Student: The target is a secreted protein with this sequence: MGVAAPAASAVEAHREAKAASQTVDSLRPTADDVRDLVTRMRADGADENQIREFEQYAKQLDNPHQRHKRALGMGTIIRKLVVAGLRHGGSWAGKIVGKVSKKSGDFIARNGGKIADAIEDVEGWSETALTVAMVHAGVPTDIANDIAKAIMLIAL

The starting design is a 66-residue minibinder: SSREEADYILNTFLRILSSLQKNGDSDKDYIDAIIAYLEKIMDKFPPDDRKEFRKLIDVFKKYRDQ

Structure prediction before any mutation:
Amino acid sequence: MGVAAPAASAVEAHREAKAASQTVDSLRPTADDVRDLVTRMRADGADENQIREFEQYAKQLDNPHQRHKRALGMGTIIRKLVVAGLRHGGSWAGKIVGKVSKKSGDFIARNGGKIADAIEDVEGWSETALTVAMVHAGVPTDIANDIAKAIMLIAL
Amino acid sequence: SSREEADYILNTFLRILSSLQKNGDSDKDYIDAIIAYLEKIMDKFPPDDRKEFRKLIDVFKKYRDQ
Repeated sequence: MGVAAPAASAVEAHREAKAASQTVDSLRPTADDVRDLVTRMRADGADENQIREFEQYAKQLDNPHQRHKRALGMGTIIRKLVVAGLRHGGSWAGKIVGKVSKKSGDFIARNGGKIADAIEDVEGWSETALTVAMVHAGVPTDIANDIAKAIMLIAL
Repeated sequence: SSREEADYILNTFLRILSSLQKNGDSDKDYIDAIIAYLEKIMDKFPPDDRKEFRKLIDVFKKYRDQ
């Protein structure tokens, strides 16, 4: 009985850390996610330079020895993928929506372009900076905070 | 750090904004005091942090004027 209290806390902390790690891994874009995004970007007439950059990234993801700097949290390519996903939709956008409330996901479905425009100009991404940018663009505060949290989890 | 302090202040006023909106509160003198405070303290932060303060100030101005 006395042994259970500190051991239970350690087990709970370990389980929470493992769940968080698995959640972050499930938010990673796959090569197929990026190619789906590229297809949608082409259909929408998006910038060809960005399309080419994402195609090169998808090829890197196909390589089992790909090099990826997750220690810094936010790569330039991940920020661009988030913006493009919110703007153009698809399986990648579906992963983002899967990490917010239903209310926030419904908002993204109707307003993805507005959200993408708001966060694209933020130079230093943080939960606070993204929330302020979205609120400034007219996103309700609770929704903006929920979306900002999901985006920062993806960009670890 | 100054960024963590800026984030704390910005989040504090985001919560205040949410409360004002929820309650339908339009006390213009109170909102003006918030704007004046944010404008005054913004200068204590590096230029890179000031963009978020300016955006939040603009939000309070729009809320005041609605």

How does it sit on the target?

Tutor: Its first and third helices meet a mostly helical patch. From helix 1, D7, L10 and N11 surround target T128, with N11 hydrogen bonding to it, while L14 rests on target T131 and V132, and S18 on T141. From helix 3, K51 forms a salt bridge with target E123, which also lies near binder D48. Binder E52 meets target A129, and binder K55, D58 and V59 gather around target H136. All structures and binding effects here come from computation rather than experiment.

Student: With that design as the reference, what does V59L do?

Tutor: Predicted binding is much weaker. V59 fits against target V135 and H136, whereas the leucine variant cannot be placed reliably. The longer side chain may not fit there.

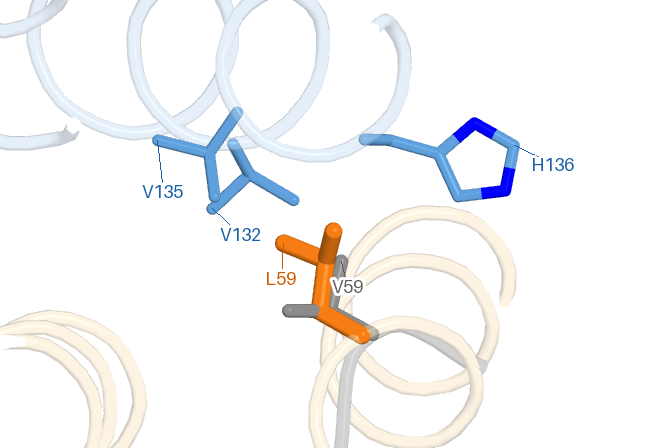
V59L overlaid on the earlier pose near target V132, V135 and H136, with the old side chain gray, the new orange and target residues blue. In every panel, a dashed line is a polar contact in that particular model; some don't hold up in repeat predictions, and the text doesn't count them.

Student: What about E52D?

Tutor: It strengthens predicted binding and joins the reference. Glutamate lies against target A129, while aspartate only grazes A129 and V132. A shorter acid may keep its charge clear of that nonpolar surface.

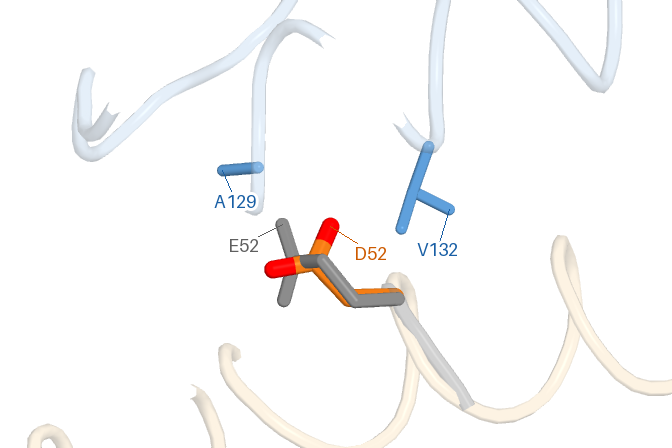
E52D beside target A129 and V132.

Student: And D48H, also in helix 3?

Tutor: Binding is predicted to be stronger, so the reference now carries H48 and D52. Aspartate puts a negative charge near target E123. Histidine removes that likely repulsion, and both rests against E123 and hydrogen bonds to it.

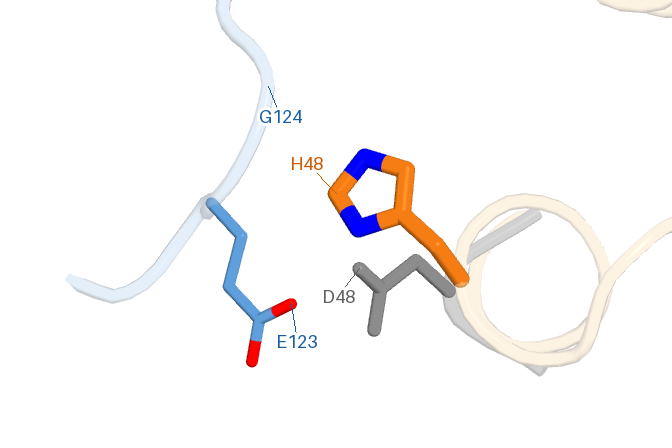
D48H beside target E123 and G124.

Student: Suppose one step combines D7E, H48D, D49I and D52E.

Tutor: Predicted binding weakens. Binder E7 and R3 gain hydrogen bonds to target S126, and position 49 has no lasting contact either way. Both earlier gains are undone, restoring the like charges at E123, which plausibly outweighs the new bonds.

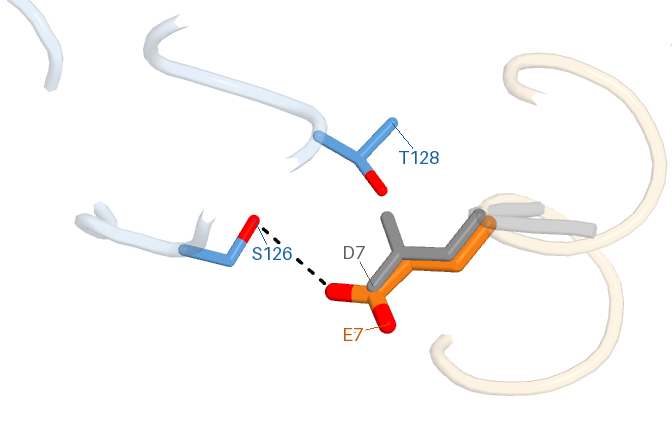
D7E beside target S126 and T128.

Student: What does D43K do in helix 2?

Tutor: The charge reversal gives weaker computed binding. Neither residue touches the target steadily, so the contacts don't explain it.

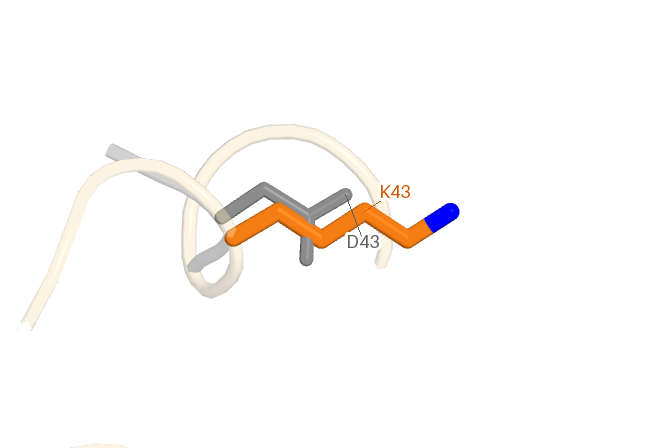
D43K, with no target residue close enough to draw.

Student: How about L14V?

Tutor: Modelled binding is weaker. Leucine sits against target T131 and V132, which the shorter valine hardly reaches, so this position seems to need nonpolar length.

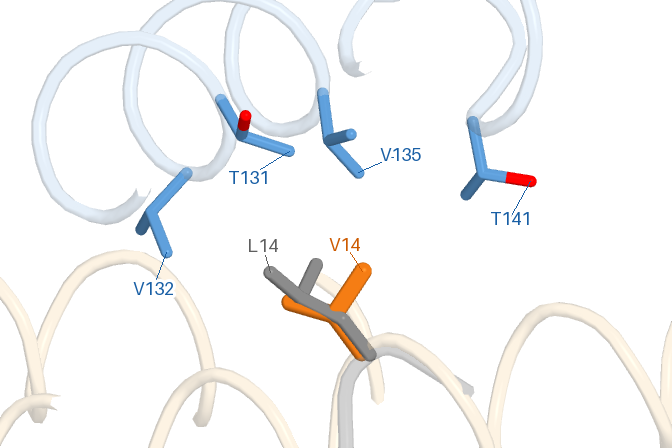
L14V beside target T131, V132, V135 and T141.

Student: And L10T, a turn earlier?

Tutor: Predicted binding becomes far weaker. Threonine keeps leucine's contact with target T128 and adds V132, while binder D52 settles on V132 and binder R3 hydrogen bonds to the backbone of target G124. The cost of partly burying a hydroxyl may outweigh those extra contacts.

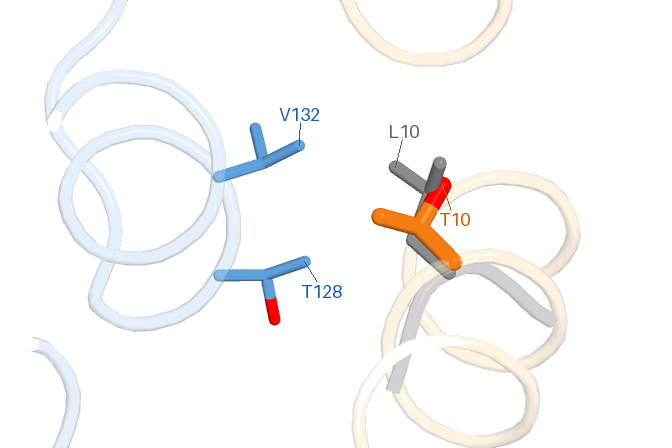
L10T beside target T128 and V132.

Student: What happens with L14I, L17V, D52K and L56M together?

Tutor: They make predicted binding much weaker, leaving no dependable pose. In the reference, L14 lies on target T131 and V132, and the other three brush the surrounding surface. Reshaping three nonpolar side chains and reversing a charge may spoil the fit, but no single substitution can be blamed.

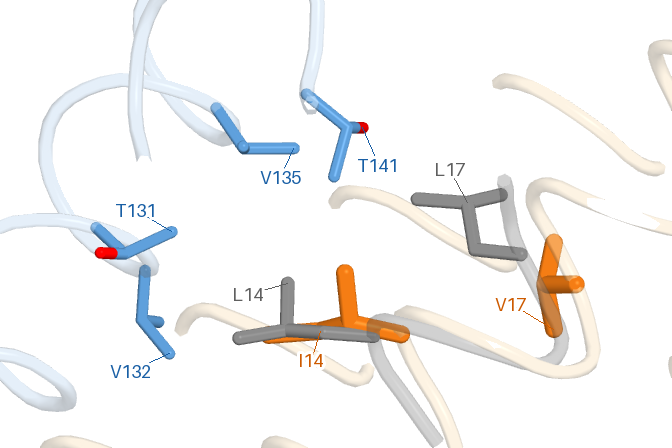
L14I and L17V overlaid on the earlier pose near target T131, V132, V135 and T141.

Student: What about K55E?

Tutor: Expected binding is weaker. Lysine lies across target V132 and H136, but glutamate keeps only H136. The salt bridge from binder K51 to target E123 also disappears, suggesting that K55 helps position this stretch of helix 3.

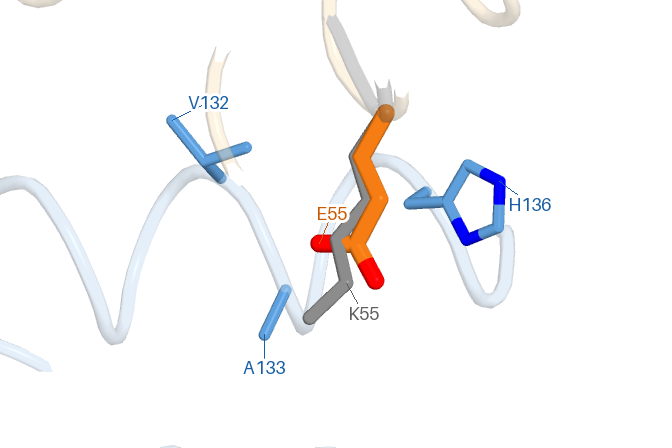
K55E near target V132, A133 and H136, with the old binder overlaid on the new pose.

Student: And R3Q, near the binder's N-terminus?

Tutor: That weakens predicted binding. Arginine lightly touches target S126 and A129, while glutamine holds no steady contact. Arginine's reach or charge may help at this edge.

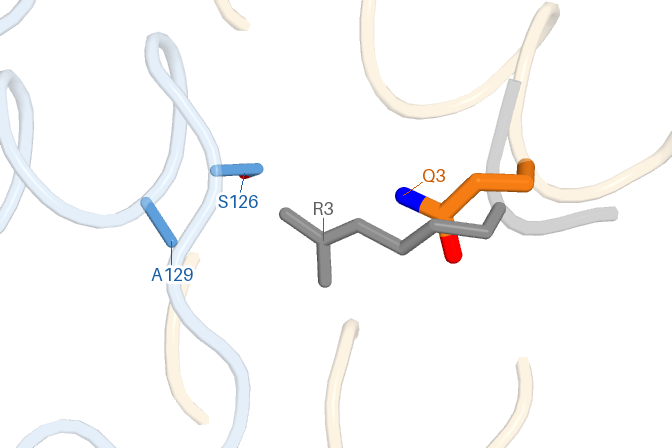
R3Q beside target S126 and A129.

Student: How does a step with K51G, K55M, D58N and K62T fare?

Tutor: Computed binding is far weaker, and the complex has no trustworthy arrangement. The step replaces the binder's salt bridge partner for target E123 and three residues touching target H136, including the hydrogen-bonded D58. Glycine can also loosen a helix, though these effects cannot be separated.

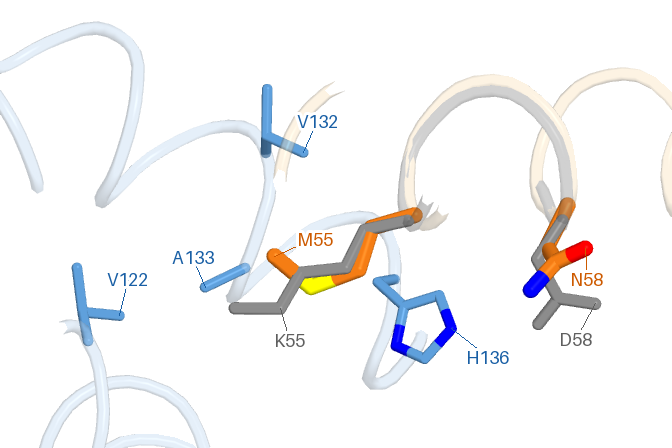
K55M and D58N beside target V122, V132, A133 and H136.

Student: What does D7N do?

Tutor: It leaves predicted binding weaker. Both side chains rest on target T128, so the contacts offer no explanation, although the lost charge might matter.

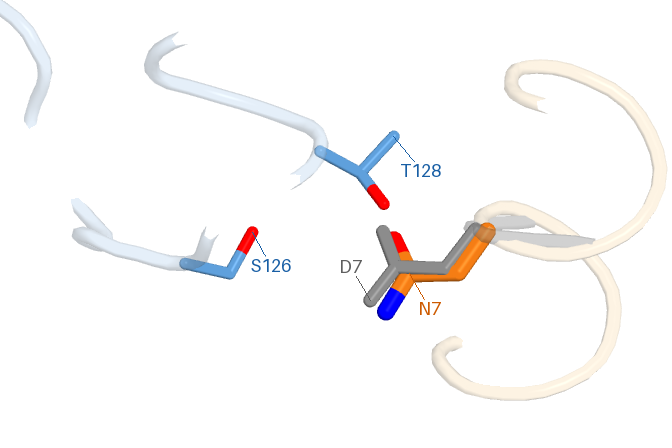
D7N beside target S126 and T128.

Student: And L10R?

Tutor: Much weaker binding is predicted. Leucine nestles against target T128, whereas the arginine variant finds no reliable placement. A long, charged side chain probably suits this snug spot poorly.

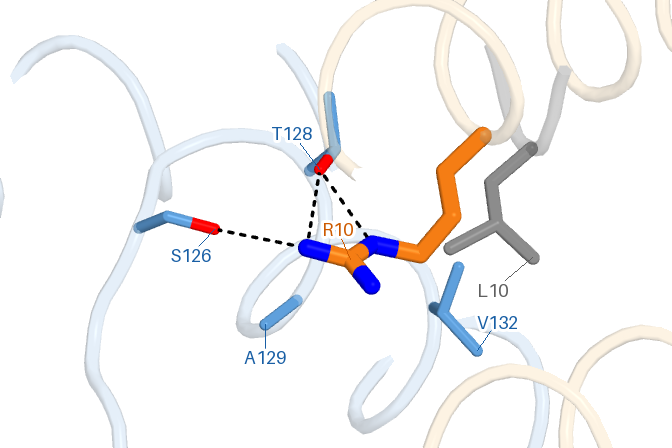
L10R beside target S126, T128, A129 and V132.

Student: How about K55Y?

Tutor: Modelled binding comes out weaker. Tyrosine keeps target V132 and H136 and adds A133, but binder K51 again loses its salt bridge to E123. The added surface apparently fails to compensate.

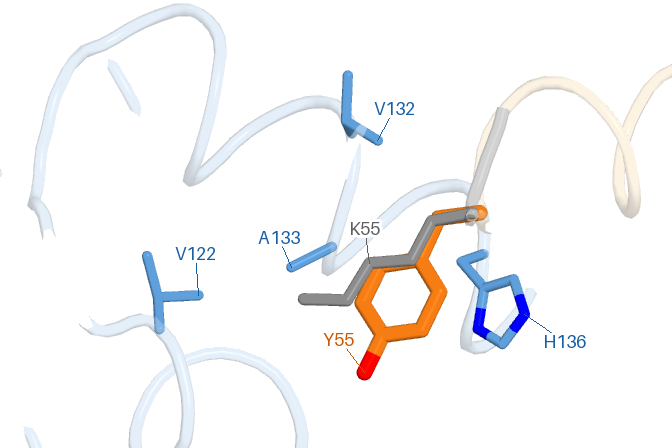
K55Y beside target V122, V132, A133 and H136.

Student: What if H48N, D58E, V59A and Y63L come together?

Tutor: Predicted binding is weaker. The hydrogen bonds from binder position 48 to target E123 and from 58 to H136 vanish, and A59 only skims target V135. Position 63 has no steady contact either way. Binder Q21 and K62 gain hydrogen bonds to the backbones of target T141 and H136, seemingly too little to offset the combined losses.

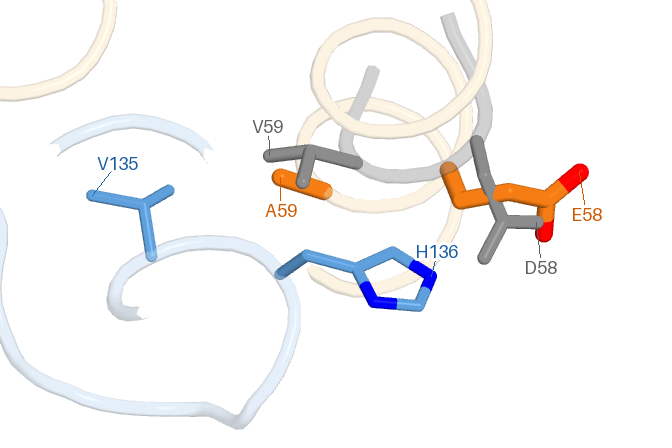
D58E and V59A beside target V135 and H136.

Student: What does L10V do?

Tutor: Predicted binding is about unchanged, and the reference keeps leucine. Valine touches target V132 as well as T128, and binder R3 gains hydrogen bonds to target S126 and the G124 backbone. Valine and threonine have similar shapes and touch the same residues, so their different outcomes point to threonine's polarity as the problem.

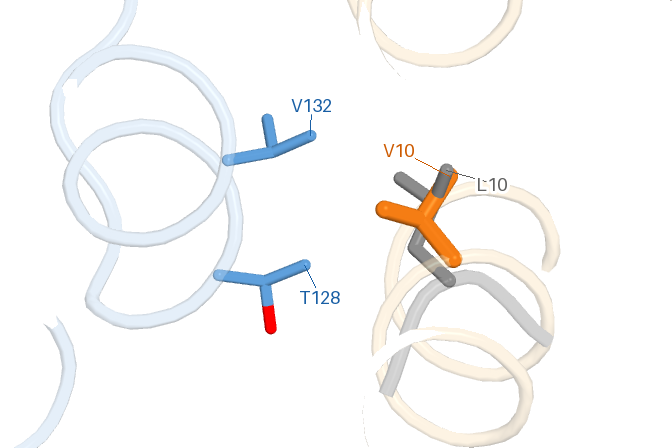
L10V beside target T128 and V132.

Student: And F13H, D43L, H48N and K62R in one step?

Tutor: Predicted binding is stronger, and all four enter the reference. Where K62 only grazes target H136, R62 lies against it and hydrogen bonds to its backbone. N48 gives up histidine's hydrogen bond to target E123 but brings no negative charge, and positions 13 and 43 make no lasting contact. R62 is a plausible contributor, though nothing isolates it.

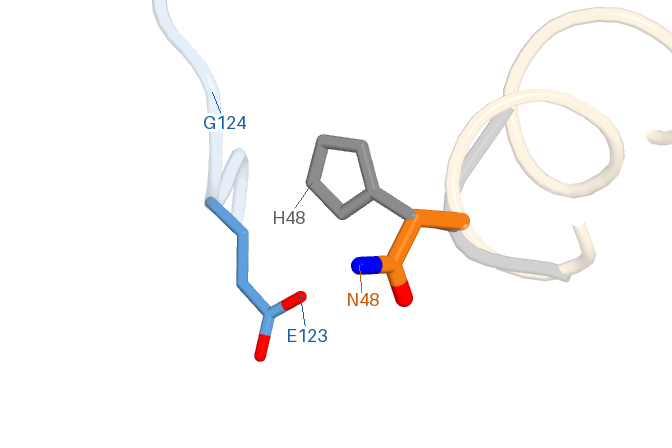
H48N beside target E123 and G124.

Student: From that reference, what about S18L?

Tutor: Computed binding hardly changes, so serine stays. By now S18 only brushes target T141. Leucine makes fuller contact, which seems to add little at this edge.

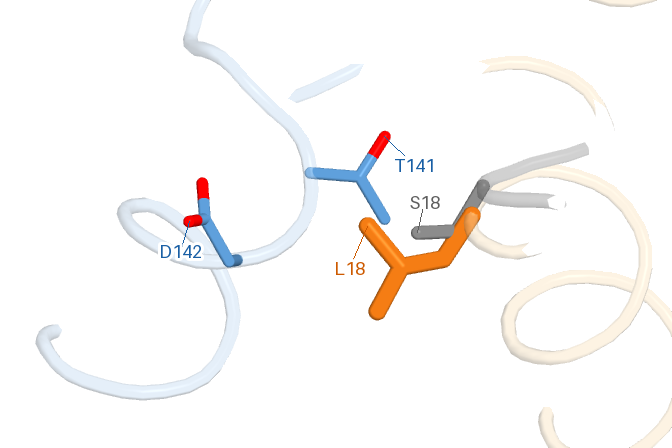
S18L beside target T141 and D142.

Student: What comes of L17I, S18E, K55S and L56I?

Tutor: Together they give far weaker predicted binding. E18 touches target T141 but brings its charge near target D142. S55 loses target V132, and binder K51 loses its salt bridge. Both isoleucines make only glancing contacts, while binder L14 gains target V135. Repulsion and lost helix 3 contacts may both contribute.

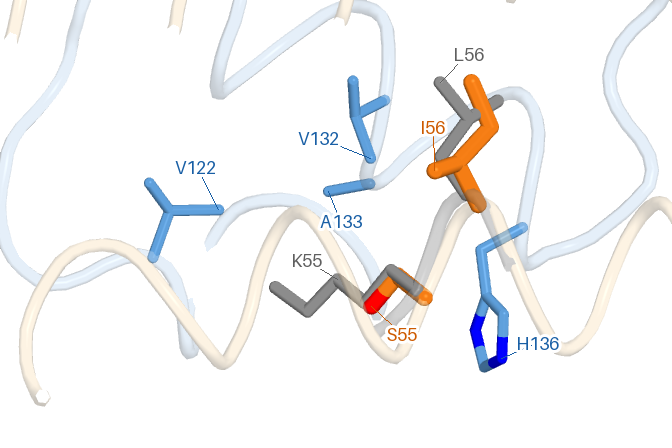
K55S and L56I beside target V122, V132, A133 and H136.

Student: Which design is best overall?

Tutor: The one carrying F13H, D43L, D48N, E52D and K62R relative to the start. Its predicted binding is much stronger than the starting design's, and its interface is modelled with confidence. Its sequence is: SSREEADYILNTHLRILSSLQKNGDSDKDYIDAIIAYLEKIMLKFPPNDRKDFRKLIDVFKRYRDQ

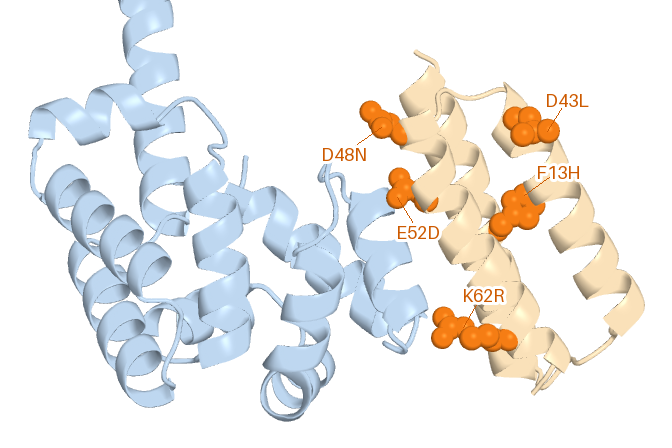
The final complex, with the target pale blue, the binder pale orange and side chains that differ from the start as orange spheres.

Student: So what does this target want from a binder?

Tutor: On helix 1, the predictions favor nonpolar side chains against target T128, T131 and V132: leucine or valine at 10 and leucine at 14. They also prefer keeping R3 and D7, while N11 supplies a hydrogen bond whose importance is untested.

On helix 3, they favor K51 paired with target E123, an uncharged polar residue at 48, and aspartate over glutamate at 52. Around target H136, the preferred set is a long lysine at 55, a compact valine at 59, and hydrogen bonds from D58 and probably R62.

They disfavor polar or charged residues at 10, a shorter side chain at 14, a larger one at 59, acids near target E123 or D142, and substitutions that cost K51 its salt bridge, even when they add contacts elsewhere.